# Nanobody design against a winged helix-turn-helix regulator

The target was a winged helix-turn-helix transcriptional regulator from Hyphomicrobiales.

Target sequence: MAGQLNALAHPARLEILRHLSAAGCCCCKDVVETLDLAQSTVSQHLKILVAAGLVRYAPDRQRSRYEIDRRAVANLARSVTGFLDGCCAGGPCGSP

Starting nanobody, numbered sequentially along the chain: QVQLQESGGGSVQPGGSLTLSCAASGYTSDIFAYGWFRQAPGKENEGVAAIVVTNGSTTYADSVKGRFTISRDNAKDTVYLRMNSLKPEDTAIYYCASDDLDGGEDGGFDYWGQGTQVTVSS

A model of the two together, with the target as the first chain:
Amino acid sequence: MAGQLNALAHPARLEILRHLSAAGCCCCKDVVETLDLAQSTVSQHLKILVAAGLVRYAPDRQRSRYEIDRRAVANLARSVTGFLDGCCAGGPCGSP
Amino acid sequence: QVQLQESGGGSVQPGGSLTLSCAASGYTSDIFAYGWFRQAPGKENEGVAAIVVTNGSTTYADSVKGRFTISRDNAKDTVYLRMNSLKPEDTAIYYCASDDLDGGEDGGFDYWGQGTQVTVSS
């Protein structure tokens, strides 16, 4: 959980996930054209997301393809919600 | 610089098995992922399998799923491709390649081996 949240703690990585979610699978160049960032910067962000298990990585001829891991993202969402709900579940002391 | 050397290629009958090895040397600390690719005569290069170094996740081309397994020895800079249930269609030159953390200029695999021949024929 914490490693995946750390991977999301960057505006560019959030926007990359939004783009991948809408587009399906993309190569690095498709993402670069959308985000107005250098290709090396986008590639580094994508690899951070892959290392955290939020994006899948596949070979495609001589290129790399990236695809959002929807199950992993859904599992993270559930874990975060459950953790935060648990933090908020305590009632006032001695109250009904 | 990274240097990749494939080995383990050869000839095998249909239904046979081979295991390819890829030894990495040089500046290997920045490698993000390894991939296996293949090229049959007169055909385009095809991605076969990849393994991500940091988390060990693997991916496969649909044509080899369930038959091929990519793995990596954590103590060595060596990647393997175990190929089972080989078919004549698997005949190709197999290349090992690496993708660096820097992402390279193309956002693809930056370093390539010289290839090893796999031939599947009766």

All structures and binding outcomes here were predicted by computation, not measured.

## Round 1: F32Y + D102W

F32Y + D102W had a strongly negative predicted effect relative to the starting nanobody, the first reference. In CDR1, Phe32 had rested against the target's Lys47, Val50 and Tyr57, while Asp102 in CDR3 only grazed target Ser40 and Gln44. The variant could not be placed reliably, and neither substitution could be blamed individually.

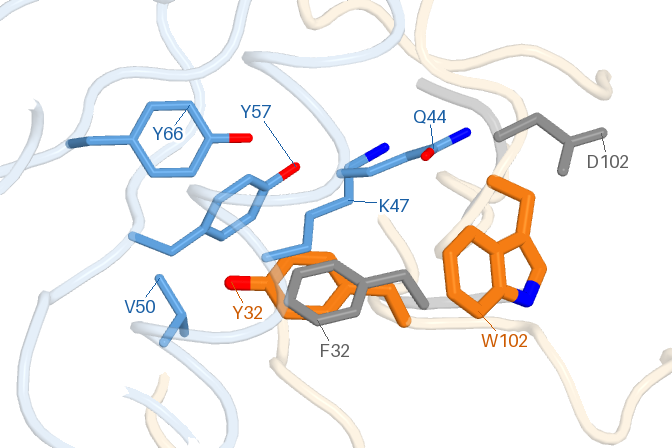
F32Y + D102W near Gln44, Lys47, Val50 and Tyr57, with old side chains gray, new ones orange and target residues blue. Dashes in these pictures mark polar contacts in a single prediction; the text counts only contacts that most of the models share.

## Round 2: V52T

With V52T, the nanobody was predicted to bind more weakly. Val52 in CDR2 had sat against the target's Val50 and Tyr57, and the variant had no dependable binding mode. Threonine is close to valine in shape, so the likely cost was a hydroxyl on a hydrophobic patch.

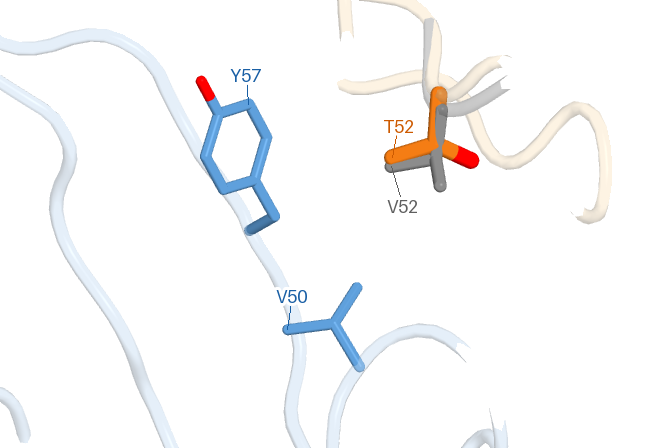
V52T beside target Val50 and Tyr57.

## Round 3: G103N + G107H

G103N + G107H left predicted binding essentially unchanged and was not kept. Both CDR3 glycines had been marginal, Gly103 near target Ser43 and Lys47, Gly107 near Gln39 and Ser64. Asn103 found no lasting partner, and His107 merely brushed the target's Arg63.

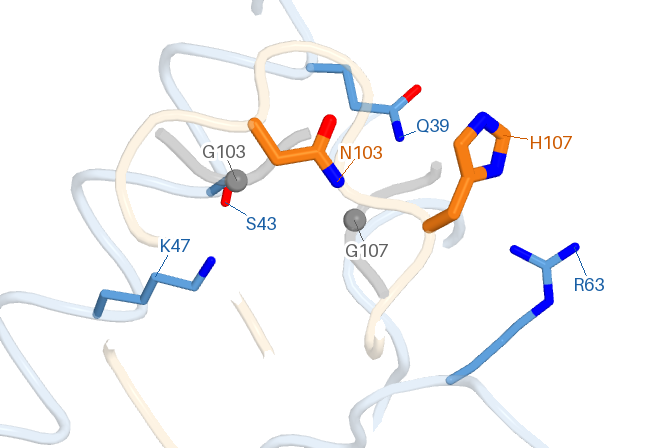
G103N + G107H with target Gln39, Ser43, Lys47 and Arg63.

## Round 4: A33P + D100A

The A33P + D100A variant was predicted to bind much more weakly. Ala33 in CDR1 had touched the target's Tyr57, and the backbone of Asp100 in CDR3 had hydrogen-bonded to target Lys47. No reliable complex emerged. Proline may have distorted CDR1, but this round could not separate the substitutions.

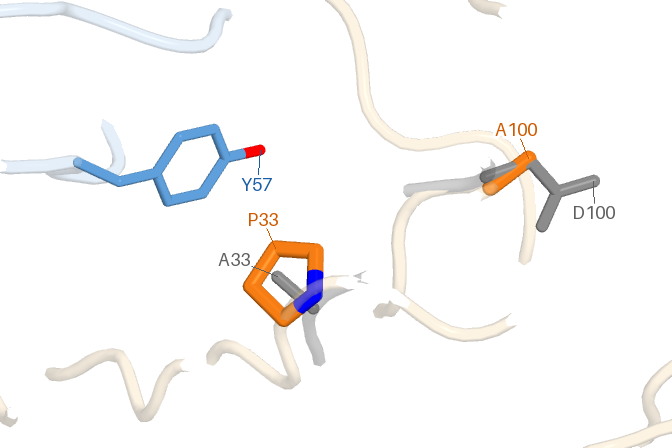
A33P + D100A with target Tyr57.

## Round 5: D99F

For D99F, the predicted effect was sharply negative. Asp99 in CDR3 had formed a salt bridge with the target's Lys47 and hydrogen bonds with its Tyr57 and Ser64. Phenylalanine can supply neither interaction, which probably explains why the variant's placement became uncertain.

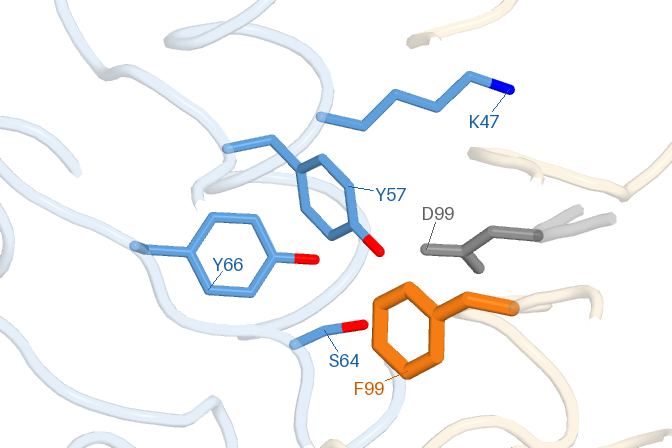
D99F among target Lys47, Tyr57, Ser64 and Tyr66.

## Round 6: L101W

L101W was predicted to bind more tightly and became the reference. Leu101 in CDR3 had hardly reached the target's Gln44 and Lys47, whereas tryptophan lay against its Lys47 and Ile48. The broad indole presumably covered nonpolar helix surface that leucine had left exposed.

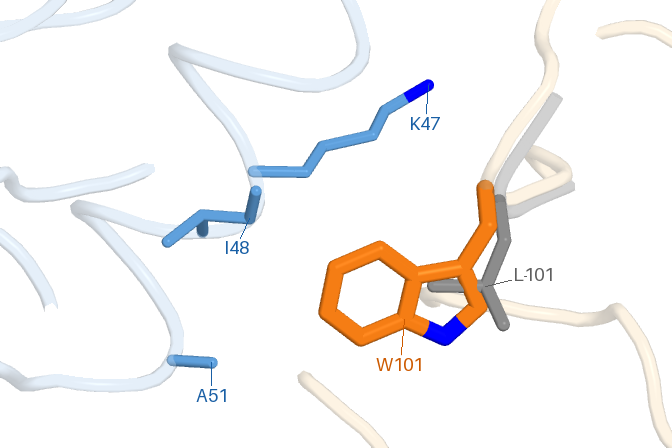
L101W beside target Lys47, Ile48 and Ala51.

## Round 7: G107D

G107D made no appreciable difference to predicted binding. In the new reference, Gly107 hydrogen-bonded through its backbone to target Ser64. Aspartate preserved this, leaned on target Cys28 and hydrogen-bonded to the backbone of Cys28 and Lys29. Desolvating the carboxylate may have offset those additions, and glycine stayed.

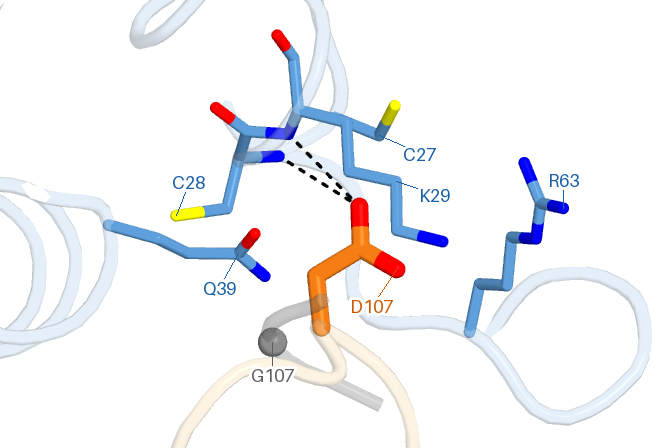
G107D with target Cys28, Lys29, Gln39 and Arg63.

## Round 8: V52Y + T54V

V52Y + T54V had a large negative predicted effect. In CDR2, Val52 had nestled against target Val50 and Tyr57, while Thr54 only skimmed target Ala51. The variant could not be positioned with confidence. Crowding by tyrosine was a plausible cause, although T54V could have contributed.

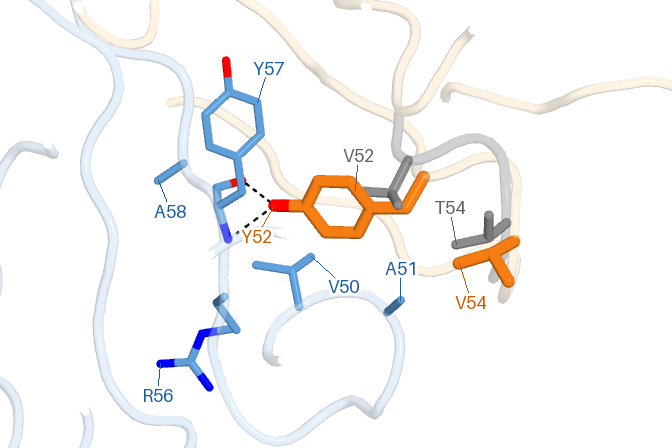
V52Y + T54V near target Val50, Ala51, Tyr57 and Ala58.

## Round 9: D99E

Predicted binding held about level with D99E, which was not adopted in this round. Glutamate retained the salt bridge to target Lys47 and the hydrogen bonds to Tyr57 and Ser64, suggesting that the carboxylate mattered more than its reach. The nanobody's Gly103 gained backbone hydrogen bonds to target Ser43 and Lys47, while Asp100 lost its own to Lys47.

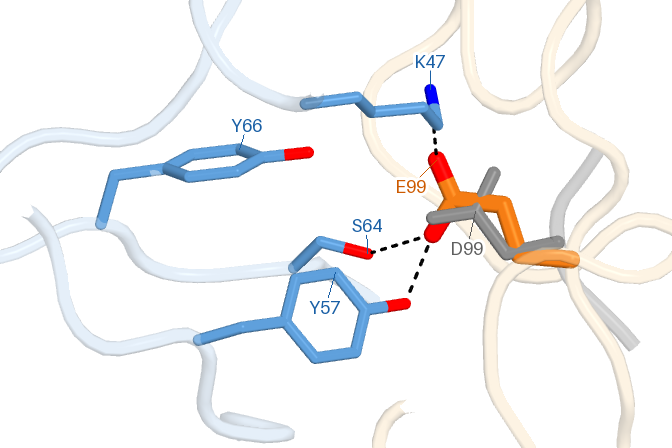
D99E among target Lys47, Tyr57, Ser64 and Tyr66.

## Round 10: W101E

W101E was predicted to bind more weakly, so tryptophan remained. The indole's packing against target Lys47 and Ile48 gave way to a glancing contact between glutamate and Lys47. Despite the neighbouring positive charge, this position seemed to need broad nonpolar surface.

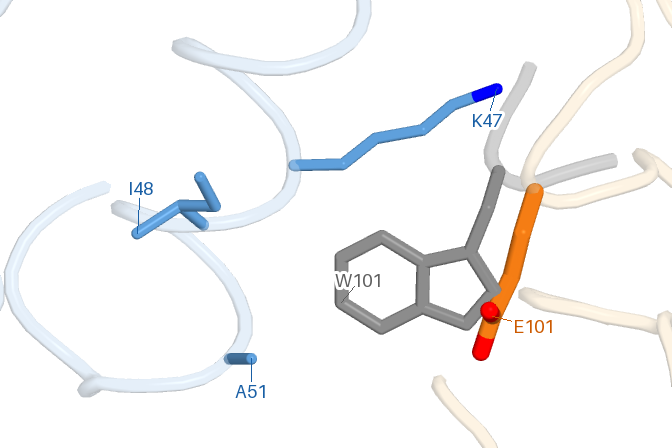
W101E beside target Lys47, Ile48 and Ala51.

## Round 11: T59Y

The predicted effect of T59Y was positive, and it was carried forward. Thr59 in CDR2 had hydrogen-bonded to the backbone of target Tyr57 and touched Ala58. Tyrosine gave up that bond but lay across the target's Ala58 and Pro59, and aromatic rings often pack well on proline. CDR3 may also have helped, as nanobody Trp101 and Gly103 gained backbone hydrogen bonds to target Ser43.

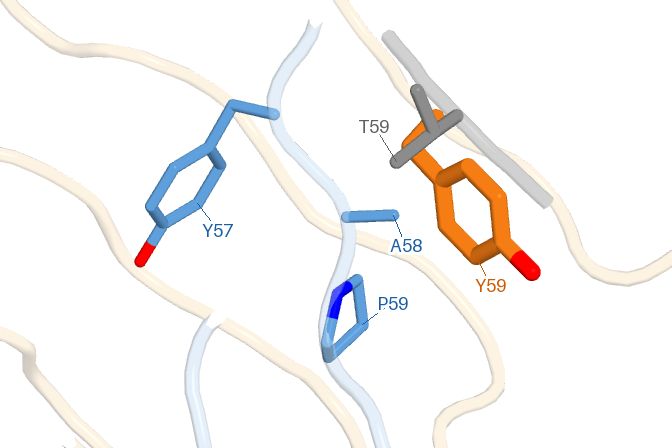
T59Y with target Tyr57, Ala58 and Pro59.

## Round 12: D99E + F109I

D99E + F109I was predicted to bind more tightly, and both substitutions entered the reference. Glu99 kept the aspartate's polar contacts and added packing against target Lys47 and Tyr57. In CDR3, Phe109 had contacted target Tyr57, Pro59 and Arg63, with a main-chain hydrogen bond to Gln62. Ile109 instead paired with the backbone of target Asp60 and Arg61 and rested on Arg61, which lost its salt bridge to framework Glu44.

Since D99E had been neutral on an earlier reference, the rearranged loop contact was a plausible source of the gain, but F109I was never tested alone.

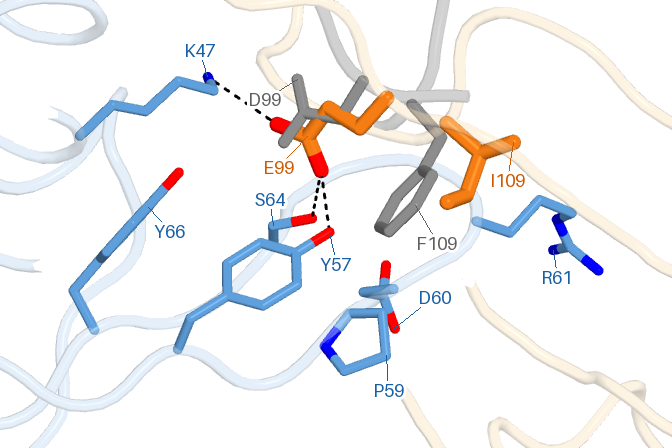
D99E + F109I with target Lys47, Tyr57, Pro59, Asp60, Arg61 and Ser64.

## Round 13: G104L

G104L had a negligible predicted effect and was set aside. Neither glycine nor leucine at this CDR3 position held any persistent contact with the target, so the added hydrophobic surface apparently had nothing to cover.

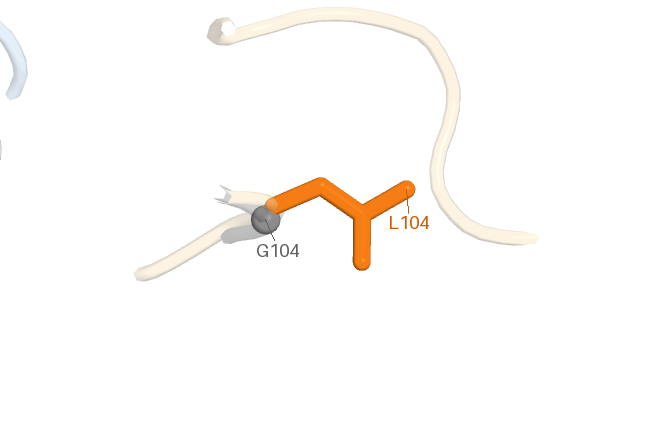
G104L, with no target residue close enough to be drawn.

## Round 14: F32L

With F32L, the nanobody was predicted to bind far more weakly. Phe32 had still been set against target Lys47, Val50 and Tyr57, and the leucine variant lacked a trustworthy binding mode. Hydrophobicity alone seemed insufficient. Together with the tyrosine in round 1, though that was not isolated, this suggested a close fit around the phenyl ring.

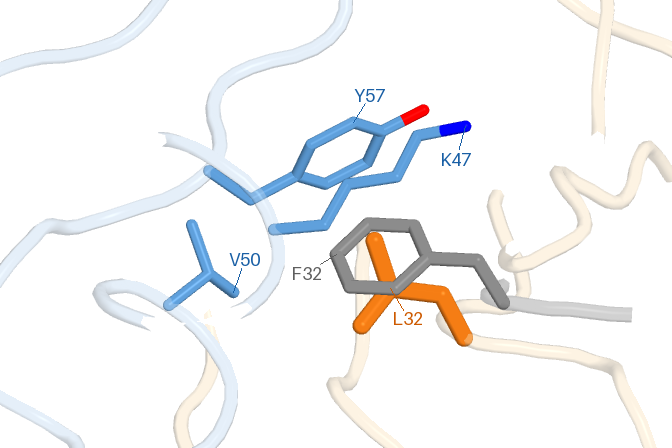
F32L beside target Lys47, Val50 and Tyr57.

## Round 15: D100A

Alone, D100A was predicted to bind about as well as the reference, and it was not retained. Asp100 by now only brushed target Lys47, and alanine hydrogen-bonded to that residue through its backbone. The side chain looked dispensable, pointing to A33P as the likelier problem in round 4, although the reference had since changed.

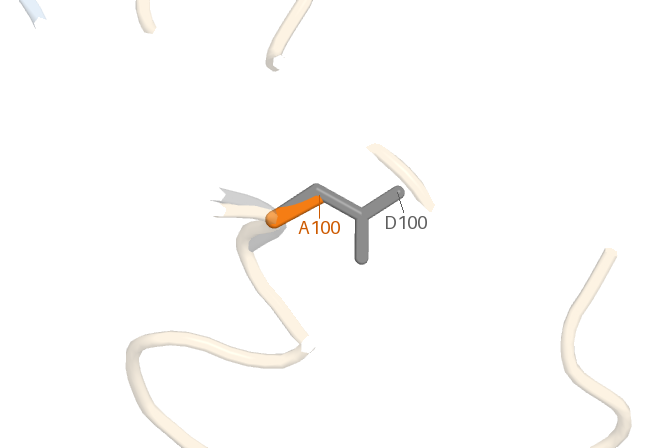
D100A, with no target residue near enough to be shown.

## Round 16: E105D

E105D was neutral for predicted binding, and the reference stood. Both acids at this CDR3 position hydrogen-bonded to target Gln39 through the main chain, which probably made side-chain length unimportant.

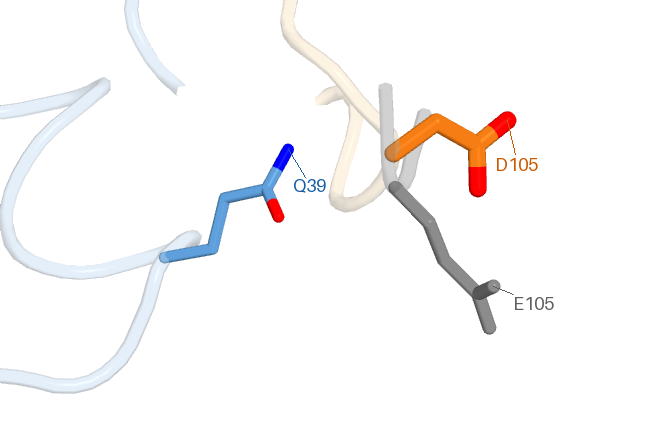
E105D beside target Gln39.

## The final design and what the target favors

The best design was the round 12 reference, carrying T59Y + D99E + L101W + F109I. It was predicted to bind much more tightly than the starting nanobody, with moderate confidence in the modelled interface.

Final sequence: QVQLQESGGGSVQPGGSLTLSCAASGYTSDIFAYGWFRQAPGKENEGVAAIVVTNGSTYYADSVKGRFTISRDNAKDTVYLRMNSLKPEDTAIYYCASEDWDGGEDGGIDYWGQGTQVTVSS

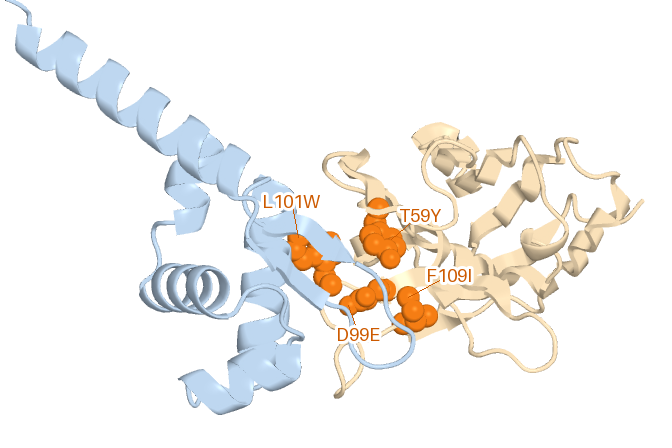
The final complex, with the target pale blue, the nanobody pale orange and side chains that differ from the start as orange spheres.

The predictions favored a binder built around the target's Lys47, Val50 and Tyr57. On the nanobody, this meant phenylalanine at 32, a compact nonpolar valine at 52, probably alanine at 33, and either acid at 99 to engage target Lys47, Tyr57 and Ser64. Aromatic rings extended this core, with Trp101 on the target's Lys47, Ile48 and Ala51, and Tyr59 on its Ala58 and Pro59. Ile109, alongside Glu99, suited the target loop at Asp60 and Arg61.

The predictions argued against leucine at 32, threonine at 52, phenylalanine in place of the acid at 99, and glutamate at 101. Tyrosine at 32 or 52 and proline at 33 were also suspect, though tested only in pairs. Substitutions at nanobody positions 100, 103, 104, 105 and 107, where contacts were sparse or mainly through the backbone, offered no predicted gain.